# A nanobody against an ArsR-type helix-turn-helix domain

The target was an ArsR-type helix-turn-helix domain protein from Fluviicola sp. RIFCSPHIGHO2_12_FULL_43_24. Its site centred on a pair of strands and the turn joining them.

Target sequence: MGASKIKVFTASQKSFARVAKAIGHPARVAIIQHLSKENSATNTTLIELTNLSKATVHQHLQELVSAGLIAGTFIGNRHYYRLLPSAFERIENLKRVIGI

Starting nanobody: QVQLQESGGGLVQAGGSLRLSCTTSGLTPRDYTHSWFRQAPGEEREFVGAIALSWGITDYADSVKGRFTISRDNAKNTFYLQMNSLKTEDTAVYYCAAYKIQETGSPDRDYYWGQGTQVTVSS

Predicted structure:
């Protein structure tokens, strides 16, 4: 992307949209709620939590990872996920960005 | 360059204990998962245990839970495998390994490996 003469959207509007899109599904909300209460969770725990297929949960987790809200790592045969530290601030900022 | 070197292997009687060490260089420990694997003759390399310091997580293979413990000494760039209640089935070459934690979702685990240290458990 080259230099632009016109800035269409602010950084805060773009960040809001990215976070809102990532959390815009009931399963992803449930995952975020669980991870906000626990330090981490395995993909198996998140599958049980959402009662969705392994493949569907994987897609939801990848959406949250791509948005920079959670991270995943393998330890042994298990895939652990956690909220990134910045996710709390970014989600709280949603209210500030829209003025509520 | 990332390098890992194991030490502390040897011969031990069943029921005994042994502590393995893995000295690391060329890495920032909190950026990596540090793991132990083992390989018996004619078998595939099998996971034993891992520690991820920045996550506060340790995990172990079911076959070693309650007997083996992974720990870390940050001052010495060394992590350990304490092996208690050893069985003849624990006889293997033990490898330390590390991979850089991926925060953006890649499932690839591109391990760095040590050279291995022999553990022999006699009855």
């Amino acid at each position: 992307m080259g230099a632009s003469k016109i800035k269409v959207f602010t950084a805060s509007q773009k960040s809001f949209a990215r976070v809102a899109k990532a959390i815009g599904h009931p399963a992803r909300v449930a995952i975020i709620q669980h991870l906000s209460k626990e330090n981490s969770a395995t993909n198996t725990t998140l599958i049980e939590l959402t009662n969705l297929s392994k493949a569907t949960v994987h897609q939801h987790l990848q959406e949250l990872v791509s948005a920079g809200l959670i991270a995943g790592t393998f330890i042994g045969n298990r895939h652990y996920y956690r909220l990134l530290p910045s996710a709390f601030e970014r989600i709280e900022n949603l209210k500030r960005v829209i003025g509520i | 360059q990332v390098q890992l070197q194991e030490s502390g292997g040897g011969l031990v009687q069943a029921g005994g204990s042994l502590r393995l060490s893995c000295t690391t260089s060329g890495l920032t420990p909190r950026d990596y998962t540090h793991s132990w694997f083992r390989q018996a003759p004619g078998e595939e390399r099998e996971f034993v245990g891992a520690i991820a310091l920045s996550w506060g997580i340790t995990d172990y293979a079911d076959s070693v839970k309650g007997r083996f413990t992974i720990s870390r000494d940050n001052a010495k760039n060394t992590f350990y495998l304490q092996m208690n209640s050893l069985k003849t089935e624990d006889t293997a070459v033990y490898y330390c390994a590390a991979y850089k934690i991926q925060e953006t979702g890649s499932p690839d685990r591109d391990y760095y490996w040590g050279q291995g240290t022999q553990v022999t458990v006699s009855s």

Every structure and outcome here came from computation, and no affinity was measured. Numbering runs sequentially along each chain, without antibody conventions. Each variant was built from, and compared with, the best design so far, called the incumbent.

At the start, the binder's CDR2 loop lay across the target's strands, while CDR3 reached target Ala71, Phe74 and Gly76.

## The loops along the strands

The first variant changed tryptophan 55 to tyrosine, isoleucine 57 to proline and glycine 105 to glutamate, and the predicted result was a loss. Tyr55 kept most of tryptophan's contacts and added hydrogen bonds to target Ser40 and Thr73, but left Ala71. Pro57 gave up target Ile75, and Glu105 only grazed the surface. Poorer nonpolar coverage may have outweighed the new bonds, though no edit was tested alone.

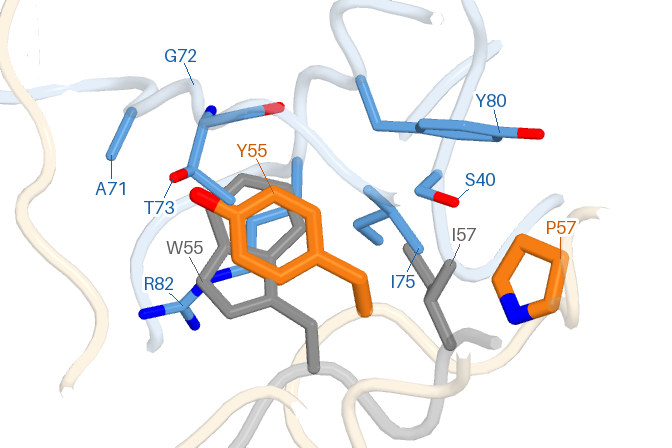
Tryptophan 55 to tyrosine and isoleucine 57 to proline near target Ser40, Ala71, Ile75 and Tyr80, with old side chains gray, new ones orange and target residues blue. Here and below, any dashes link polar atoms that lie close in one sampled model; the text follows the consensus of the predictions, so the two can differ.

After arginine 109 to phenylalanine, predicted binding was on par with the incumbent's, and the edit was not kept. This CDR3 arginine had lain against target Phe74 and hydrogen-bonded to the Gly76 backbone. Phenylalanine kept only the packing, suggesting that an aromatic contact could suffice here.

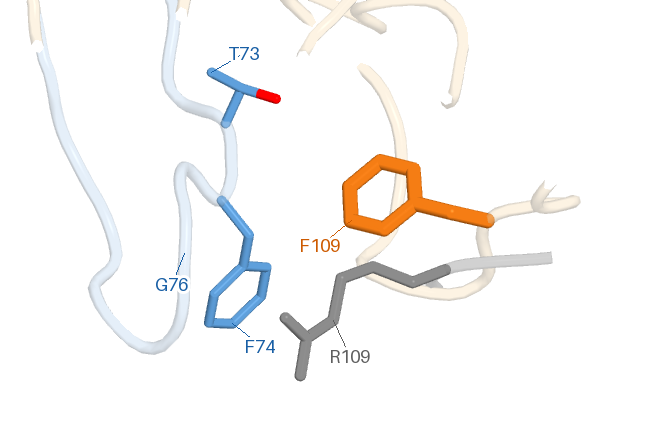
Arginine 109 to phenylalanine beside target Thr73, Phe74 and Gly76.

With threonine 33 to serine, serine 54 to proline and proline 107 to histidine, predicted binding suffered. Previously, binder Ser54 had made a backbone hydrogen bond to target Arg82, Pro107 had rested on target Phe74, and Thr33 had brushed the strand. The variant could not be placed reliably, so its contacts offered no explanation.

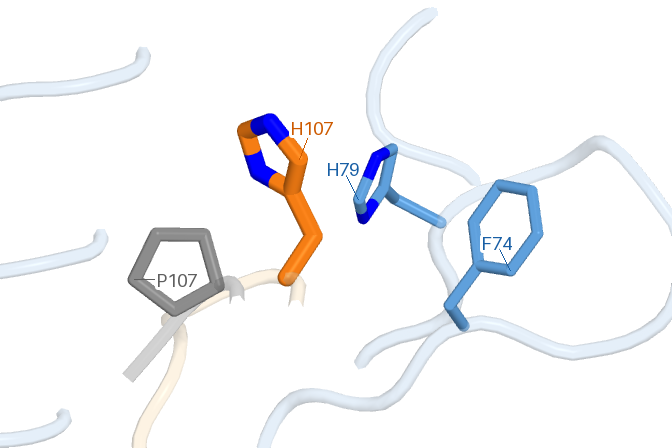
Proline 107 to histidine near target Phe74 and His79.

## CDR2 from Asn39 to Arg78

Glycine 56 to arginine gave a binder predicted to outperform the incumbent, and it was carried forward. Glycine had made no steady contact, and arginine merely brushed target Asn39, although binder Thr33 now packed against target Ile75. These contacts explained little. Replacing a flexible glycine may have steadied CDR2.

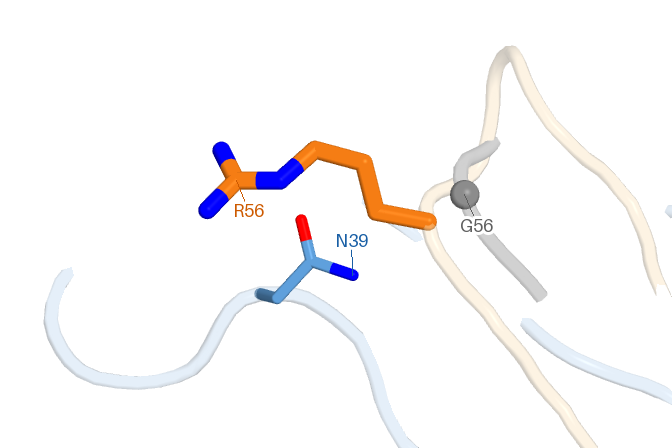
Glycine 56 to arginine beside target Asn39.

With aspartate 59 to leucine, the modelled hold on the target was looser than the incumbent's. Aspartate had formed a salt bridge with target Arg78 and a hydrogen bond with Tyr80. Leucine still touched Arg78 but could make neither bond, and a new one from binder Tyr111 to the target's Gly76 backbone did not compensate. This single edit suggested that the carboxylate mattered.

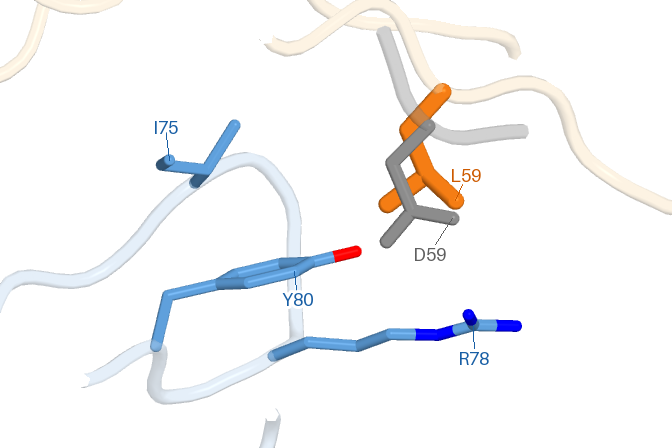
Aspartate 59 to leucine among target Ile75, Arg78 and Tyr80.

## The strand edge and the neighbouring face

For tyrosine 99 to glutamate, glutamine 102 to asparagine and glycine 105 to asparagine, the prediction was a gain, and this CDR3 variant became the incumbent. All three positions had previously only skimmed the target, as Glu99 still did. Asn102 made a backbone hydrogen bond to target Thr73. Asn105 hydrogen-bonded to target Gln62, His79 and Tyr81, packed against Val65 and paired backbones with Gly72. A small amide that both donates and accepts hydrogen bonds plausibly suited this polar spot, though the edits shared the credit.

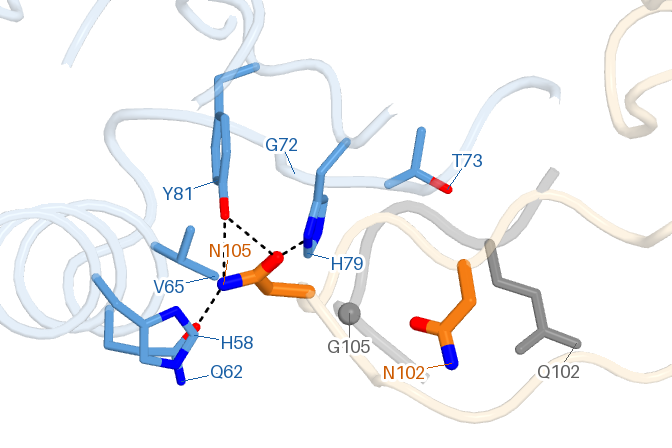
Glycine 105 to asparagine and glutamine 102 to asparagine near target Gln62, Gly72, Thr73, His79 and Tyr81.

After tryptophan 55 to glycine, asparagine 102 to lysine and glutamate 103 to leucine, predicted binding was far worse than the incumbent's. No dependable pose emerged. Binder Trp55 had covered both target strands, Asn102 had bonded to target Thr73, and Glu103 had by now formed a salt bridge with target Arg82. Removing the large ring and the acid together probably stripped away much of the interface.

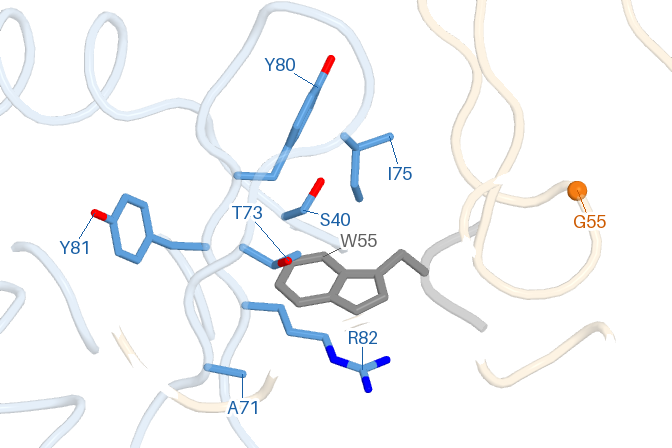
Tryptophan 55 to glycine, with the variant laid onto the earlier design's pose, near target Thr73, Ile75, Tyr80 and Arg82.

With isoleucine 57 to valine and proline 107 to glutamate, predicted binding improved, and both edits were carried forward. Valine kept isoleucine's packing on target Ile75 and Tyr80. Proline had only brushed target Phe74, and glutamate lightly touched His58 and His79 too. Binder Arg56 gained a backbone hydrogen bond to target Asn39. The smaller valine may have let CDR2 settle, but neither edit was isolated.

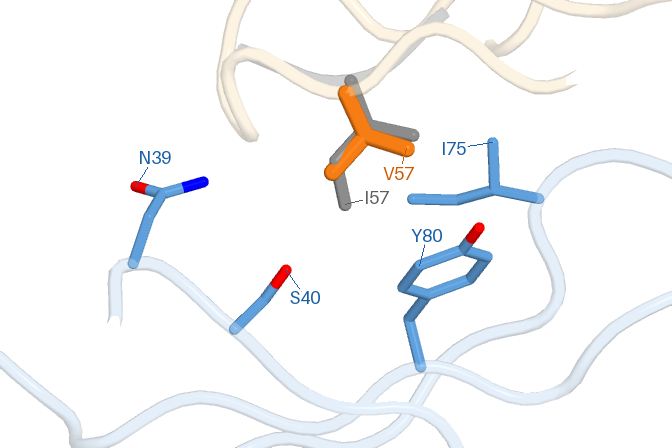
Isoleucine 57 to valine near target Asn39, Ile75 and Tyr80.

## Around Phe74 and the turn

Serine 106 to phenylalanine with arginine 109 to phenylalanine was predicted to underperform the incumbent by a wide margin. Serine had grazed target Phe74 and His79, and arginine had held Phe74 and Gly76, but neither new ring made steady contact. Hydrogen bonds from binder Asp59 to target Tyr80 and from binder Asn105 to target Gln62 also disappeared. Phe109 alone had been tolerated, which cast suspicion on bulk at 106, although that earlier test used a different background.

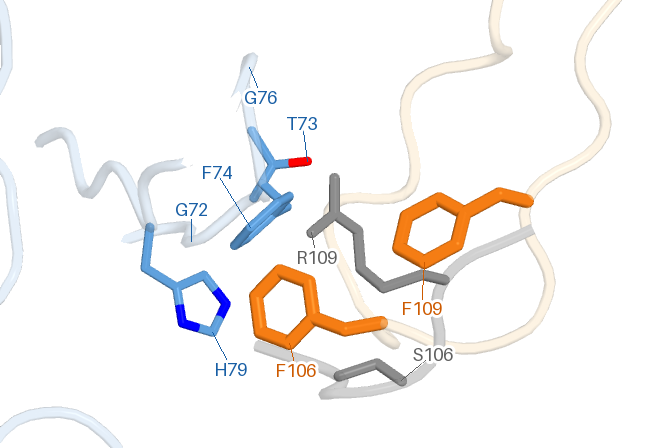
Serine 106 to phenylalanine and arginine 109 to phenylalanine near target Phe74, Gly76 and His79.

With serine 35 to tyrosine and arginine 109 to lysine, the modelled hold was far looser than the incumbent's. Tyr35 reached target Gly76, where serine had made no steady contact. Lysine kept the bond to that glycine's backbone but left target Phe74. Binder Thr33 and Ala50 came off target Ile75, and Arg56 lost its bond to target Asn39, perhaps because the tyrosine propped the surfaces apart.

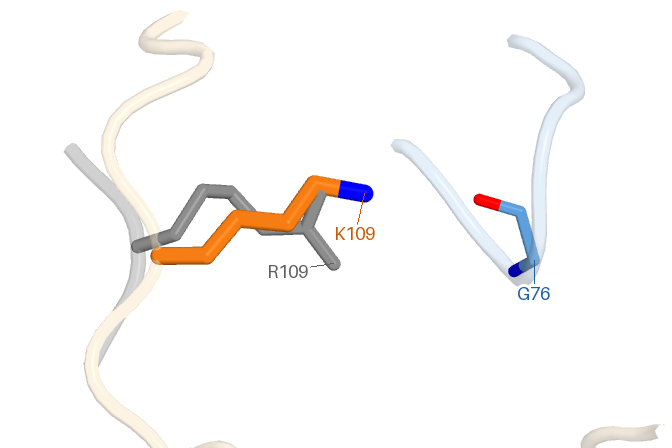
Arginine 109 to lysine near target Gly76, with the old binder laid onto the new pose.

For aspartate 59 to threonine, threonine 104 to isoleucine and arginine 109 to glutamine, the prediction was a large loss. Thr59 hydrogen-bonded to target Arg78 and Tyr80 but lacked the charge, and binder Asp62 took up the salt bridge. Ile104 lost threonine's light contact, Gln109 let go of the target, and binder Asn105 withdrew from target Gln62 and Val65. A substitute salt bridge apparently could not offset the loosened CDR3.

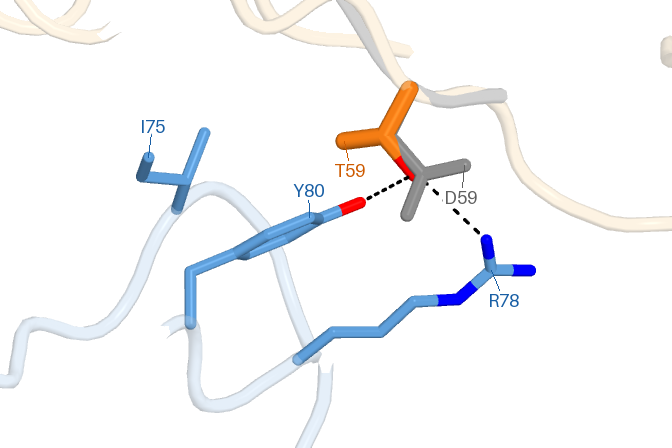
Aspartate 59 to threonine among target Ile75, Arg78 and Tyr80.

## Across the CDR2 and CDR3 footprint

After arginine 56 to proline and asparagine 105 to glycine, predicted binding was worse than the incumbent's. Proline preserved the backbone bond to target Asn39, although binder Trp55 slipped off target Ala71. Glycine gave up asparagine's whole network and only brushed target Gly72, making position 105 the likelier cause.

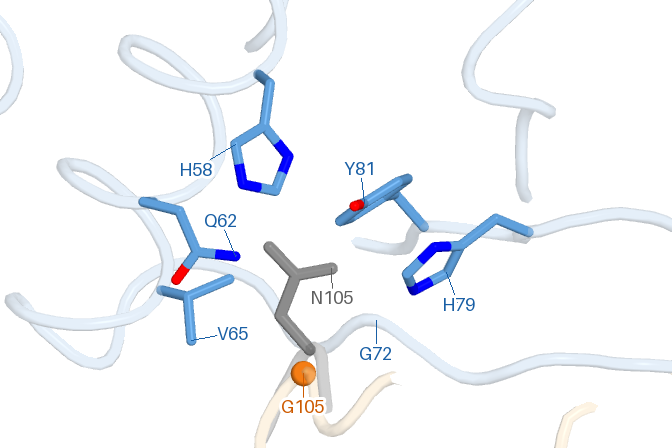
Asparagine 105 to glycine near target Gln62, Val65, Gly72, His79 and Tyr81.

With serine 54 to tryptophan and arginine 56 to leucine, predicted binding suffered badly. The backbone bonds these positions had made to target Arg82 and Asn39 dwindled to glancing contacts, and binder Asp59 lost its bond to target Tyr80. Since a side-chain swap does not itself remove backbone bonding groups, the new hydrophobic residues probably displaced the loop.

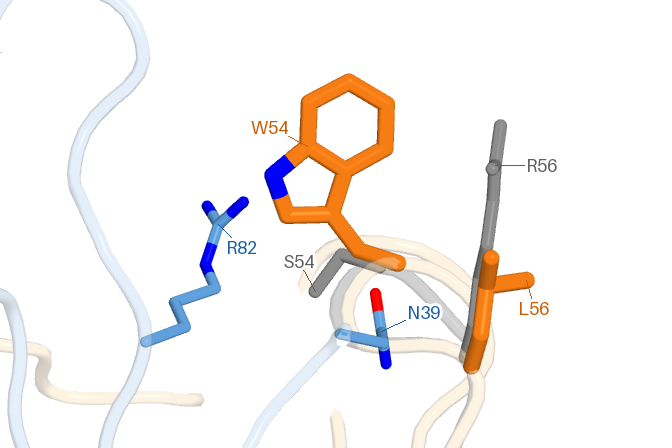
Arginine 56 to leucine and serine 54 to tryptophan near target Asn39 and Arg82.

Aspartate 59 to tyrosine, isoleucine 101 to lysine and glutamate 103 to phenylalanine gave a binder predicted to fall far short of the incumbent. Its placement was too uncertain to read contacts from. The edits removed the acids paired with target Arg78 and Arg82 and put a positive charge where isoleucine had rested on target Thr73. That change in charge was probably a poor match for a site bearing arginines.

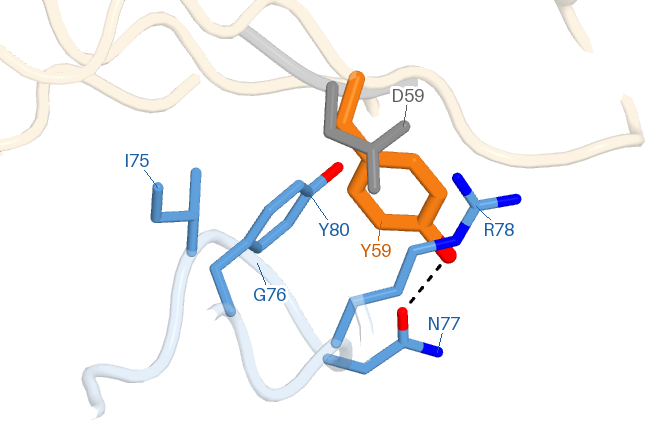
Aspartate 59 to tyrosine near target Ile75, Arg78 and Tyr80.

With alanine 52 to phenylalanine and asparagine 105 to leucine, the modelled hold was much looser than the incumbent's. Phe52 added target Thr73 to alanine's contact with Ile75, but binder Arg56 and Ile101 lost their interactions with target Asn39 and Thr73, hinting at crowding. Leucine, similar in size to asparagine but nonpolar, kept only the packing on target Tyr81. Either edit could have contributed.

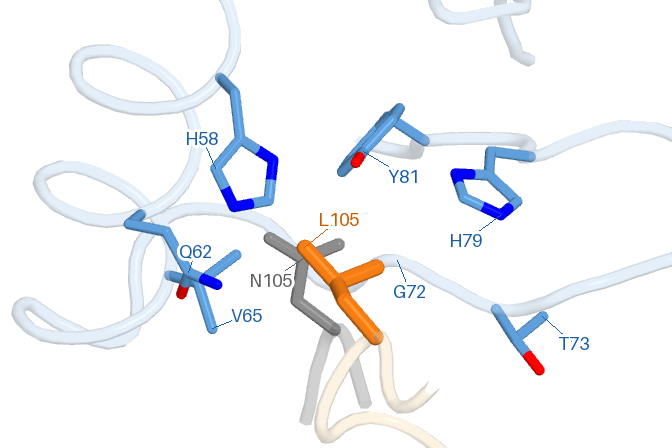
Asparagine 105 to leucine near target Gln62, Val65, His79 and Tyr81.

For arginine 109 to lysine alone, the prediction was a loss. Lysine again bonded to the target's Gly76 backbone and left Phe74. Binder Ala50 came off target Ile75 and Asn105 loosened, while binder Asp62 gained a salt bridge to target Arg78. Together with the tolerated phenylalanine, this suggested that a flat group against Phe74 mattered more than positive charge. The loss was smaller than with Tyr35 present, implicating that tyrosine too.

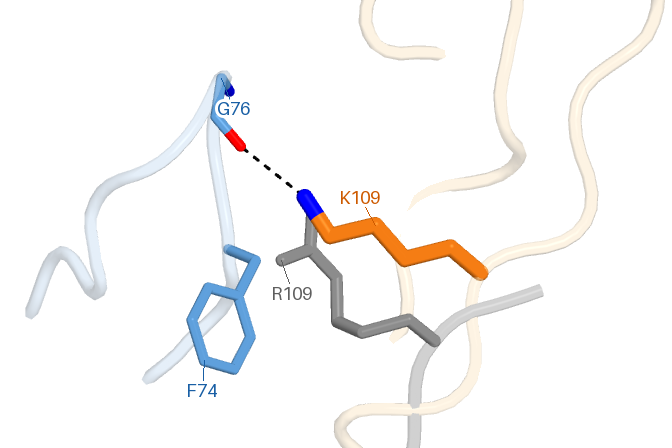
Arginine 109 to lysine beside target Phe74 and Gly76.

## The whole interface

The best design overall carried Arg56, Val57, Glu99, Asn102, Asn105 and Glu107. It was predicted to bind far better than the start, though its modelled interface was only moderately confident.

Final nanobody: QVQLQESGGGLVQAGGSLRLSCTTSGLTPRDYTHSWFRQAPGEEREFVGAIALSWRVTDYADSVKGRFTISRDNAKNTFYLQMNSLKTEDTAVYYCAAEKINETNSEDRDYYWGQGTQVTVSS

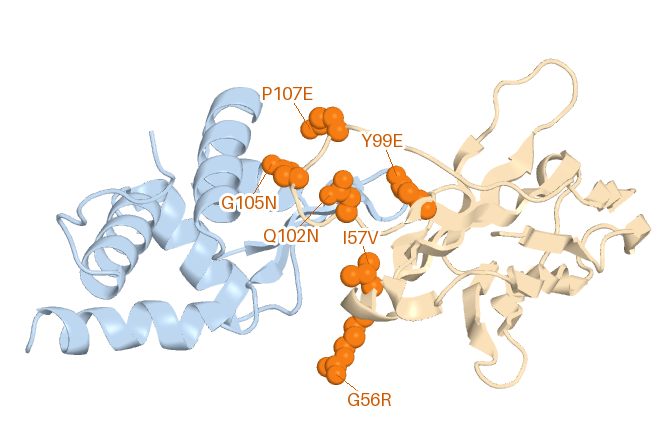
The final complex, with the target pale blue, the binder pale orange and side chains that differ from the start as orange spheres.

The predictions favored a CDR2 that covered the target's strands, with a large aromatic at binder position 55 and compact nonpolar residues at 50, 52 and 57 against target Ile75. Arginine was preferred to glycine at 56. They also favored acids at binder 59 and 103 facing target Arg78 and Arg82, a small amide at 105 among target Gln62, His79 and Tyr81, and a flat side chain such as arginine at 109 against target Phe74.

The predictions argued against leucine at binder 59 and lysine at 109, each tested alone. Less certainly, because the edits came in groups, they disfavored bulky rings at 35, 52, 54 and 106, and the loss of Trp55, Glu103 or Asn105.